The target is the lipoprotein-releasing system ATP-binding protein LolD from Bacteroidota.

Target sequence: MIQIKALEYSYSDHKIFQFPDFTCLASQVLLLTGNSGVGKTTLLHLLGGMLLPRSGEILIDNYALQSLSESERDRFRGKYIGVVLQQNYFIESFNVLENVLTASYFGKGKTDIIRAKEILKYLGLEDYIYKKTYELSIGQQQRVSIARALINRPKVVLADEPTSSLDDENTMIVANLLESIAKEYQTAMIVVTHDVRLKERFQNQIRLI

Starting minibinder sequence: SRFRRLFRKIKRVLVRALRRFLASGDDSEEAWDEMVREAKRALLREYGIDFSERDVDNLANIVGWLAFAFIRTR

The two are predicted to dock like this:
């Protein structure tokens, strides 16, 4: 579960962002929507422990993220926060399995090969484990990125515009996968998006103004 | 294991490069690209690891997110 309360942030002496209170439960998908410049990226970075709020609270289960030291937030992020980034940042010289294992090592200091293969099998990529990511379709590449986000058994997954480059068919495939993954792995799934196709698919939304 | 030793070497070089980049106060694309090129050279020189500049750039973003709460926006 992730919850924010009275959350505020400002860059230096610039505009103060004030975010609405919300809760995203484990196994739930929550959309964060809004126009450009309303602070979607800022909120994503706050929820990821990358920025420290000016005031207010970010609670992930029994952890108050804003009360952790910088090193504690970095460790927490590596262990408990999975990310599906707008750019995939795949290592072209690595195969699919090795790309998933980057998050395992850099997040938790171990290489959980068995779990990586199990997640890739769940996502329908069993036959592609040893292929390079550029040999995969765009939709398959997105599933590799999702597998990488799940490897460390995160409490929260943050997805940044996960469908913006996809056609309608692949968008619905990813949307259905995000929902099923949230339930299967009991994660709180937060999706930052402006994609109308996702807004029409999911009822739980918070619009940033 | 083989993956663990490889990732340790990658992490060592990239953490060092990212610390230097962040400490410089210069967050320009030119400074980032120079950091990436320096890291690429260091991986090759110190460990015989020959990644493309693009792979080093992507590794720097992954390590930046996980170790330094930093993701370069483009």

All structures and effects on binding described here are computed predictions, not measurements.

The first variant carries R72L and R74T in the binder's C-terminal loop, where R72 has no steady partner and R74 only grazes target Q87. This form is predicted to grip the target less tightly than the starting design, which remains the incumbent. Neither new residue engages the target. Contacts shift elsewhere, but they offer no clear explanation.

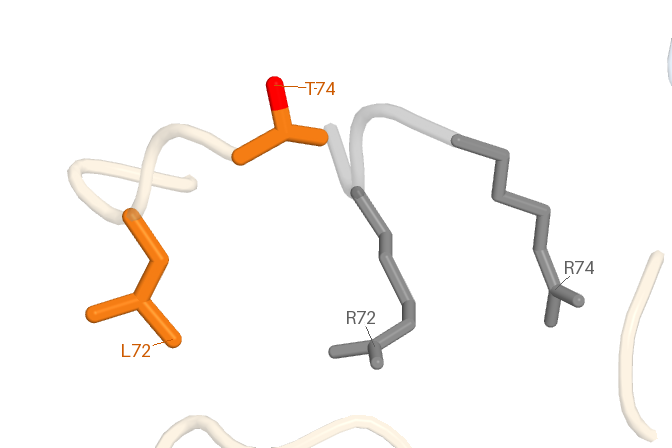
R72L and R74T, with the old binder laid onto the new pose, old side chains in gray and new in orange; target residues, blue in other close-ups, are too distant to appear. The close-ups each come from a single predicted structure, whose polar contacts are dashed; some don't hold up in repeat predictions, and the text doesn't count them.

F7D replaces a helix 1 phenylalanine that lies against target F94, L101, T102, Y105, F106 and T111. If the binder acquires it, the complex is expected to be less stable. D7 retains only target Y105, and a short, charged side chain probably suits this largely nonpolar patch poorly.

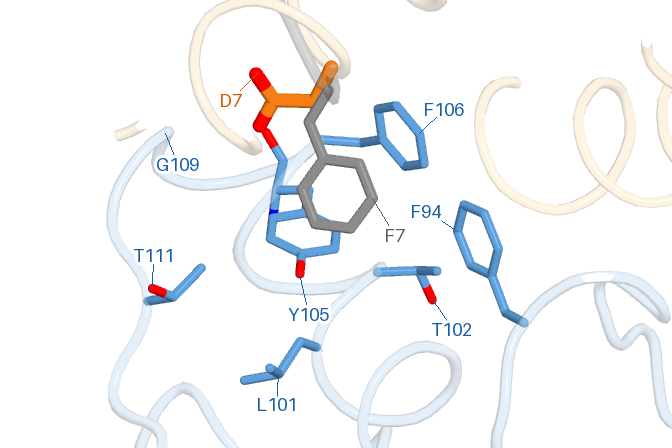
F7D with target F94, L101, T102, Y105, F106 and T111.

S1E and L59K alter the N-terminal serine, which brushes target T111, and a helix 3 leucine resting on target I91. Following these mutations, predicted binding is greatly reduced. The binder can no longer be placed reliably. Burying a lysine beside I91 is a plausible cause, although S1E is not excluded.

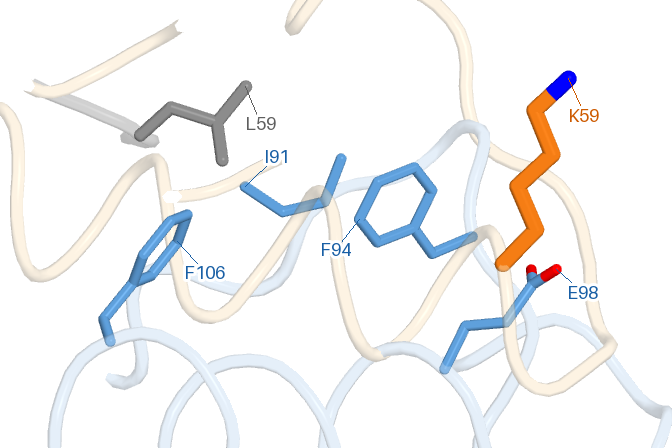
L59K, laid onto the earlier design's pose, with target I91, F94, E98 and F106.

I62A and L66V shorten helix 3 side chains that touch target Y89 and F106, respectively. The prediction flags a possible affinity loss. A62 has no steady contact, V66 still reaches F106, and binder L6, W65 and I71 each lose some packing. The smaller side chains may fill the interface less well.

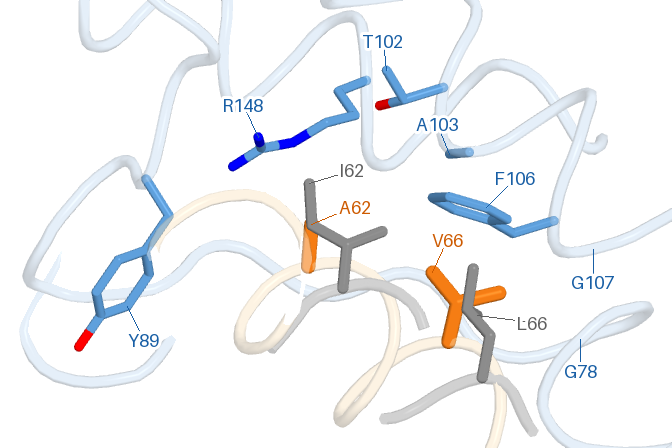
I62A and L66V with target G78, Y89, A103, F106 and R148.

F7L changes the helix 1 ring that spans the target patch around F94, L101 and Y105. The F7L form is predicted to grip the target far more tightly and becomes the incumbent. L7 keeps only target F94, T102 and Y105, but binder F3, R4 and L59 gain contacts with target F94, T111 and F106, respectively. Leucine, nonpolar unlike aspartate and smaller than phenylalanine, may let its neighbors settle closer.

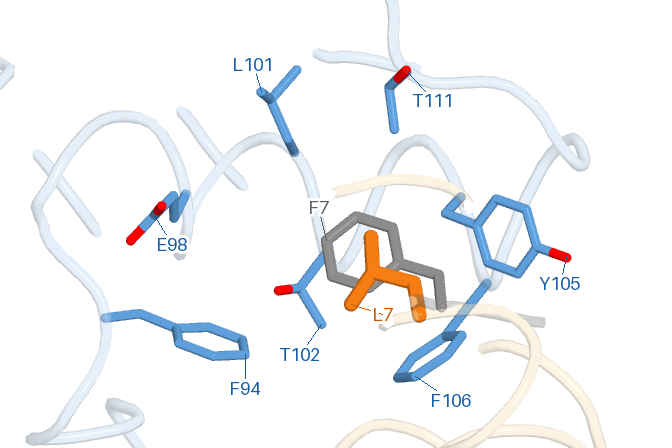
F7L with target F94, L101, T102, Y105 and F106.

R4E and A69G come next. In helix 1, R4 touches target Y105 and T111 and hydrogen-bonds to the G109 backbone, while binder loop residue A69 skims target M50, D74 and R77. With both mutations, the complex is expected to be more stable, and both are carried forward. E4 hydrogen-bonds to the backbone and side chain of target T111, while G69 stays peripheral. The new bonds may help, but neither mutation is tested alone.

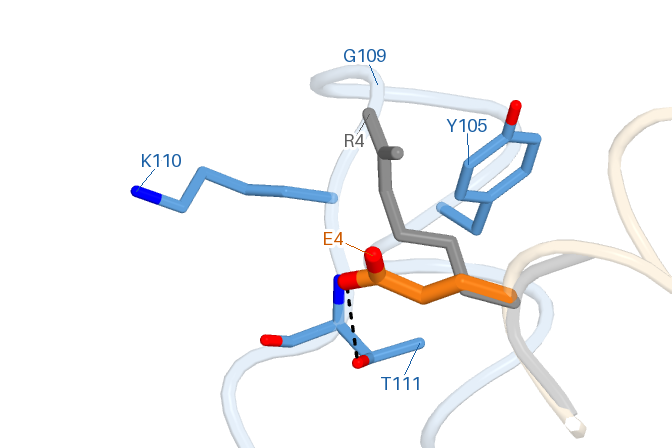
R4E with target Y105, G109, K110 and T111.

F3W enlarges a helix 1 ring lying on target F94, E98 and L101, and I62H replaces an isoleucine now touching target F106. Following the pair, modelled binding is reduced. W3 loses target L101, whereas H62 gains hydrogen bonds to target R148 and the Y89 backbone. Tryptophan may fit poorly, or the bonds may not repay the cost of burying a polar ring.

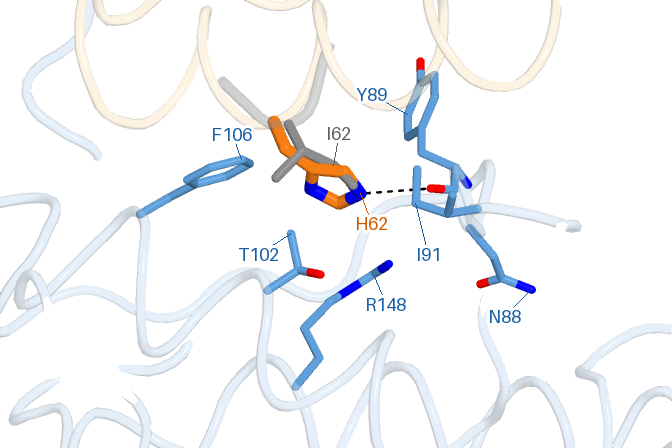
I62H with target Y89, I91, F106 and R148.

R54N and R74F replace a helix 3 arginine salt-bridged to target E92 and the terminal arginine, which now contacts target Q87, partly through a backbone hydrogen bond. The prediction flags little or no change in affinity, so the incumbent stays. N54 hardly reaches E92, and F74 has no steady partner. Both arginines appear dispensable, perhaps because water competes for their interactions.

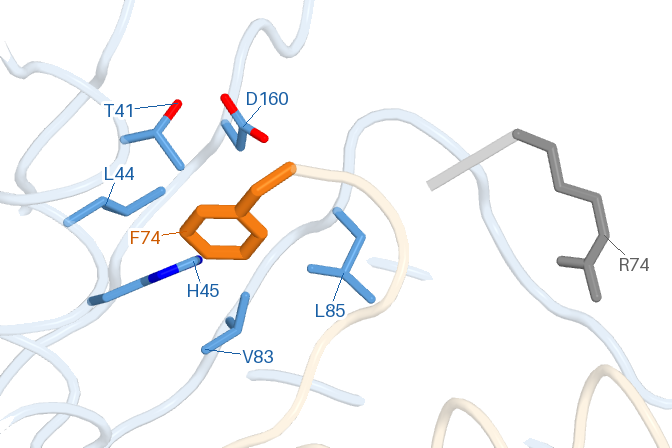
R74F, with the old binder laid onto the new pose, near target T41, L44, H45, V83 and L85.

D55A and N58L both lie in helix 3. D55 hydrogen-bonds to the target's S93 side chain and E92 and S93 backbone, while N58 bonds to the target's F90 backbone and leans on Y89. This form is predicted to grip far less tightly. A55 touches target I91, and L58 touches target Y89, F90 and R148, but those hydrogen bonds vanish. Nonpolar packing apparently cannot replace polar pairing with this target loop, though each mutation's share is unknown.

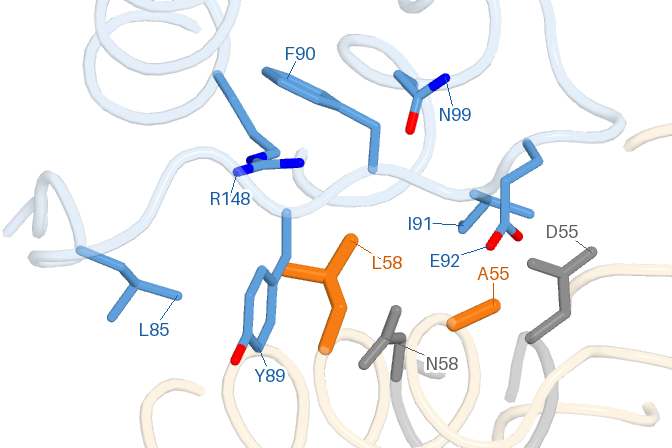
D55A and N58L with target Y89, F90, I91, E92 and R148.

K11R changes a helix 1 lysine lying against target F106, and G25E a loop glycine with no steady target contact. Should the binder acquire both, the complex is expected to be about as stable as before, and neither is kept. R11 still meets F106, probably because its aliphatic stem serves as lysine's does, and E25 remains unengaged.

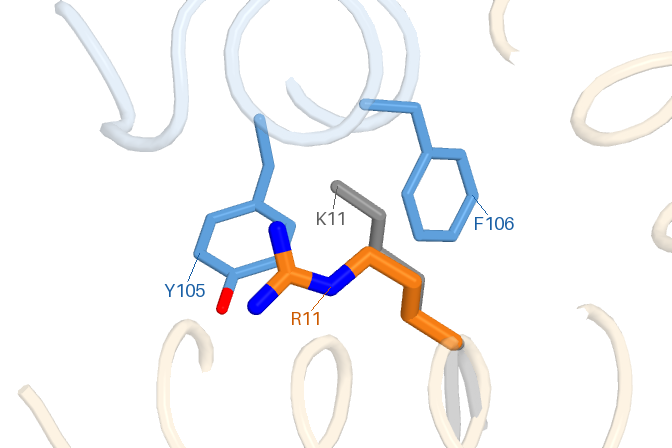
K11R with target Y105 and F106.

W65F shrinks a helix 3 residue that contacts target M50 and V83 and makes a backbone hydrogen bond to target R77. Following this mutation, computed binding is essentially unaltered, and the incumbent stands. F65 preserves these interactions and also rests against R77, suggesting that the smaller ring suffices.

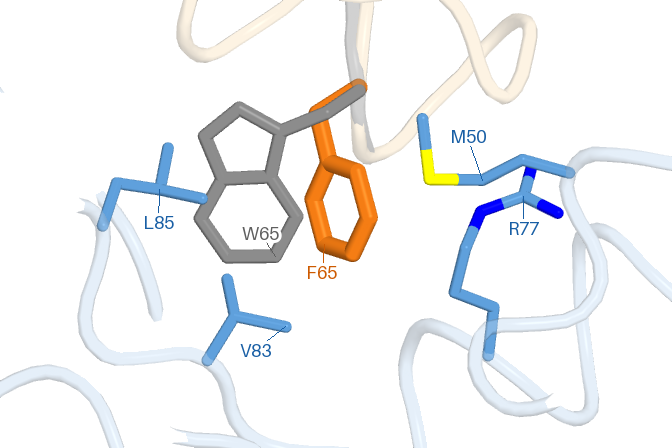
W65F with target M50, R77, V83 and L85.

E4T replaces the glutamate bonded to target T111, and A67H a helix 3 alanine in faint contact with target D74 and R77. The pair is flagged as possibly neutral for predicted affinity and is not retained. T4 still hydrogen-bonds to T111 and touches target Y105, while H67 bonds to the target's F106 backbone. Threonine may be an adequate substitute, or the mutations may offset each other.

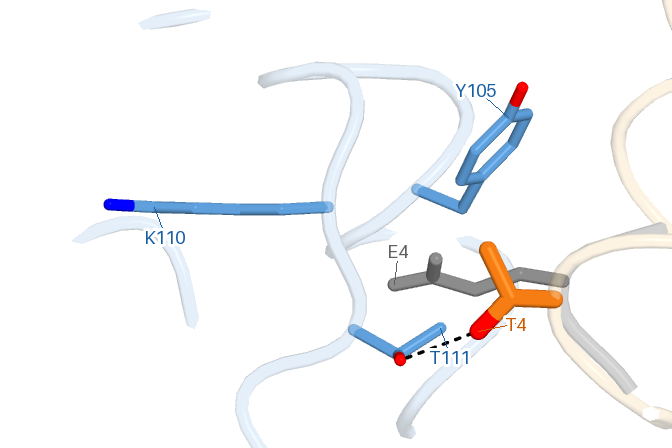
E4T with target Y105, K110 and T111.

F3Y adds a hydroxyl to the ring on target F94, E98 and L101, and R54G removes the side chain paired with target E92. This form is predicted to hold the target less tightly. Y3 keeps its partners, adds target T111 and bonds to the E98 backbone, while G54 loses contact. Since the R54N variant tolerates losing the salt bridge, likelier causes are glycine destabilizing helix 3 or a cost of accommodating the hydroxyl.

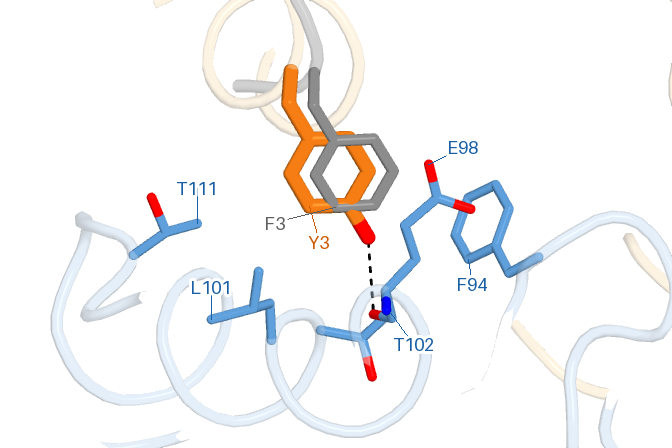
F3Y with target F94, E98, L101, T102 and T111.

D55W and R74Y replace the aspartate bonded to target E92 and S93 and the arginine beside target Q87. With both in place, the complex is expected to be far less stable. No dependable binding geometry emerges. Because the R74F variant tolerates an aromatic terminus, suspicion falls on W55, which is bulky and cannot accept hydrogen bonds as aspartate does.

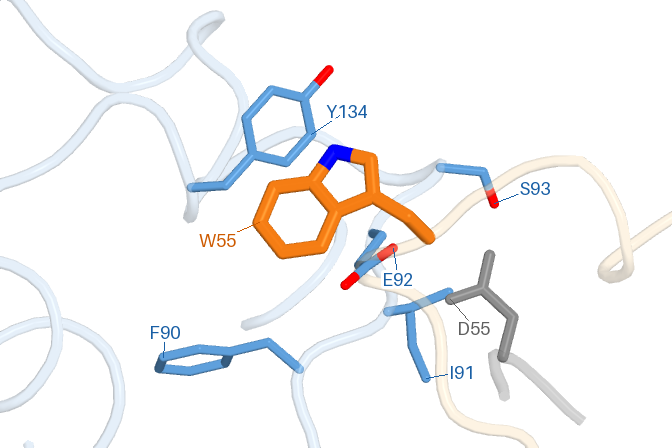
D55W, laid onto the earlier design's pose, with target F90, I91, E92, S93 and Y134.

W65F, at the position facing target M50, R77 and V83, is now paired with L66Y, which replaces a leucine touching target A103, F106 and G107. Following these mutations, predicted binding is enhanced, and the variant becomes the incumbent. F65 sits as it does alone. Y66 keeps leucine's partners and adds target G78 and a backbone hydrogen bond to R77. As W65F alone is neutral, the gain probably comes from tyrosine filling this site more fully, possibly aided by its smaller neighbor.

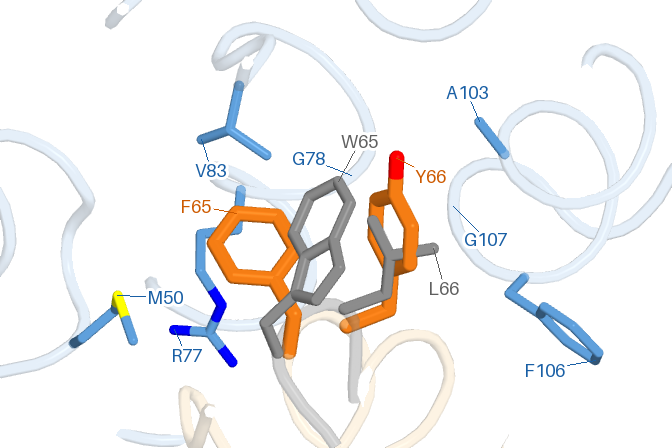
W65F and L66Y with target M50, R77, G78, V83, A103, F106 and G107.

F70L and I71V trim the C-terminal loop, where F70 grazes target M50 and I71 rests on target M50, L85 and Y89. The prediction flags no clear change in affinity, and the incumbent is kept. L70 has no steady partner, while V71 keeps M50 and trades the others for target H45, which may compensate.

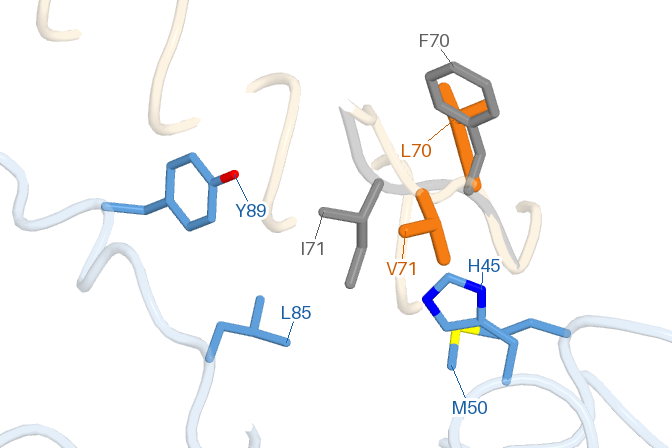
F70L and I71V with target H45, M50, L85 and Y89.

The best design overall carries R4E, F7L, W65F, L66Y and A69G. It is predicted to bind far better than the starting design, with a confidently modelled interface.

Final sequence: SRFERLLRKIKRVLVRALRRFLASGDDSEEAWDEMVREAKRALLREYGIDFSERDVDNLANIVGFYAFGFIRTR

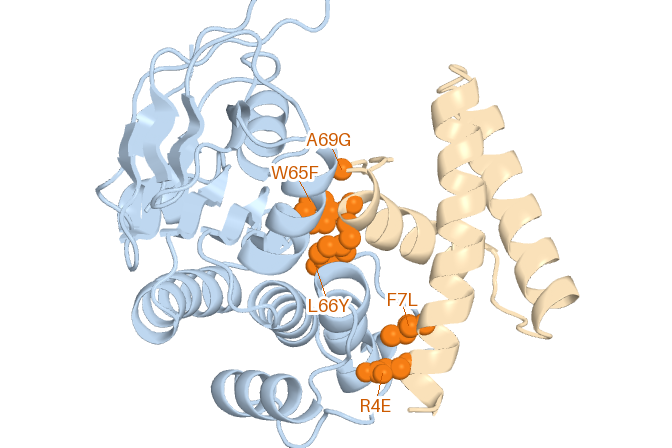
The whole final complex, with the target in pale blue, the binder in pale orange and side chains that differ from the start as orange spheres.

The predictions favor a binder that covers the target's nonpolar surface around I91, F94, Y105 and F106 with well-fitted hydrophobic side chains: leucine at position 7 in preference to phenylalanine, supported by F3, L59 and I62. They favor keeping binder D55 and N58 as hydrogen-bonding partners for the target's F90–S93 loop, and a polar residue at position 4 that can bond to target T111. Near target M50, R77 and G78, they favor an aromatic ring at binder position 65 and tyrosine at 66. Binder positions 11, 70 and 71 tolerate conservative changes.

The predictions argue against aspartate at position 7 and, on the evidence of paired mutations only, against lysine at 59, nonpolar replacements at 55 and 58, larger rings at 3, alanine or histidine at 62, and glycine at 54.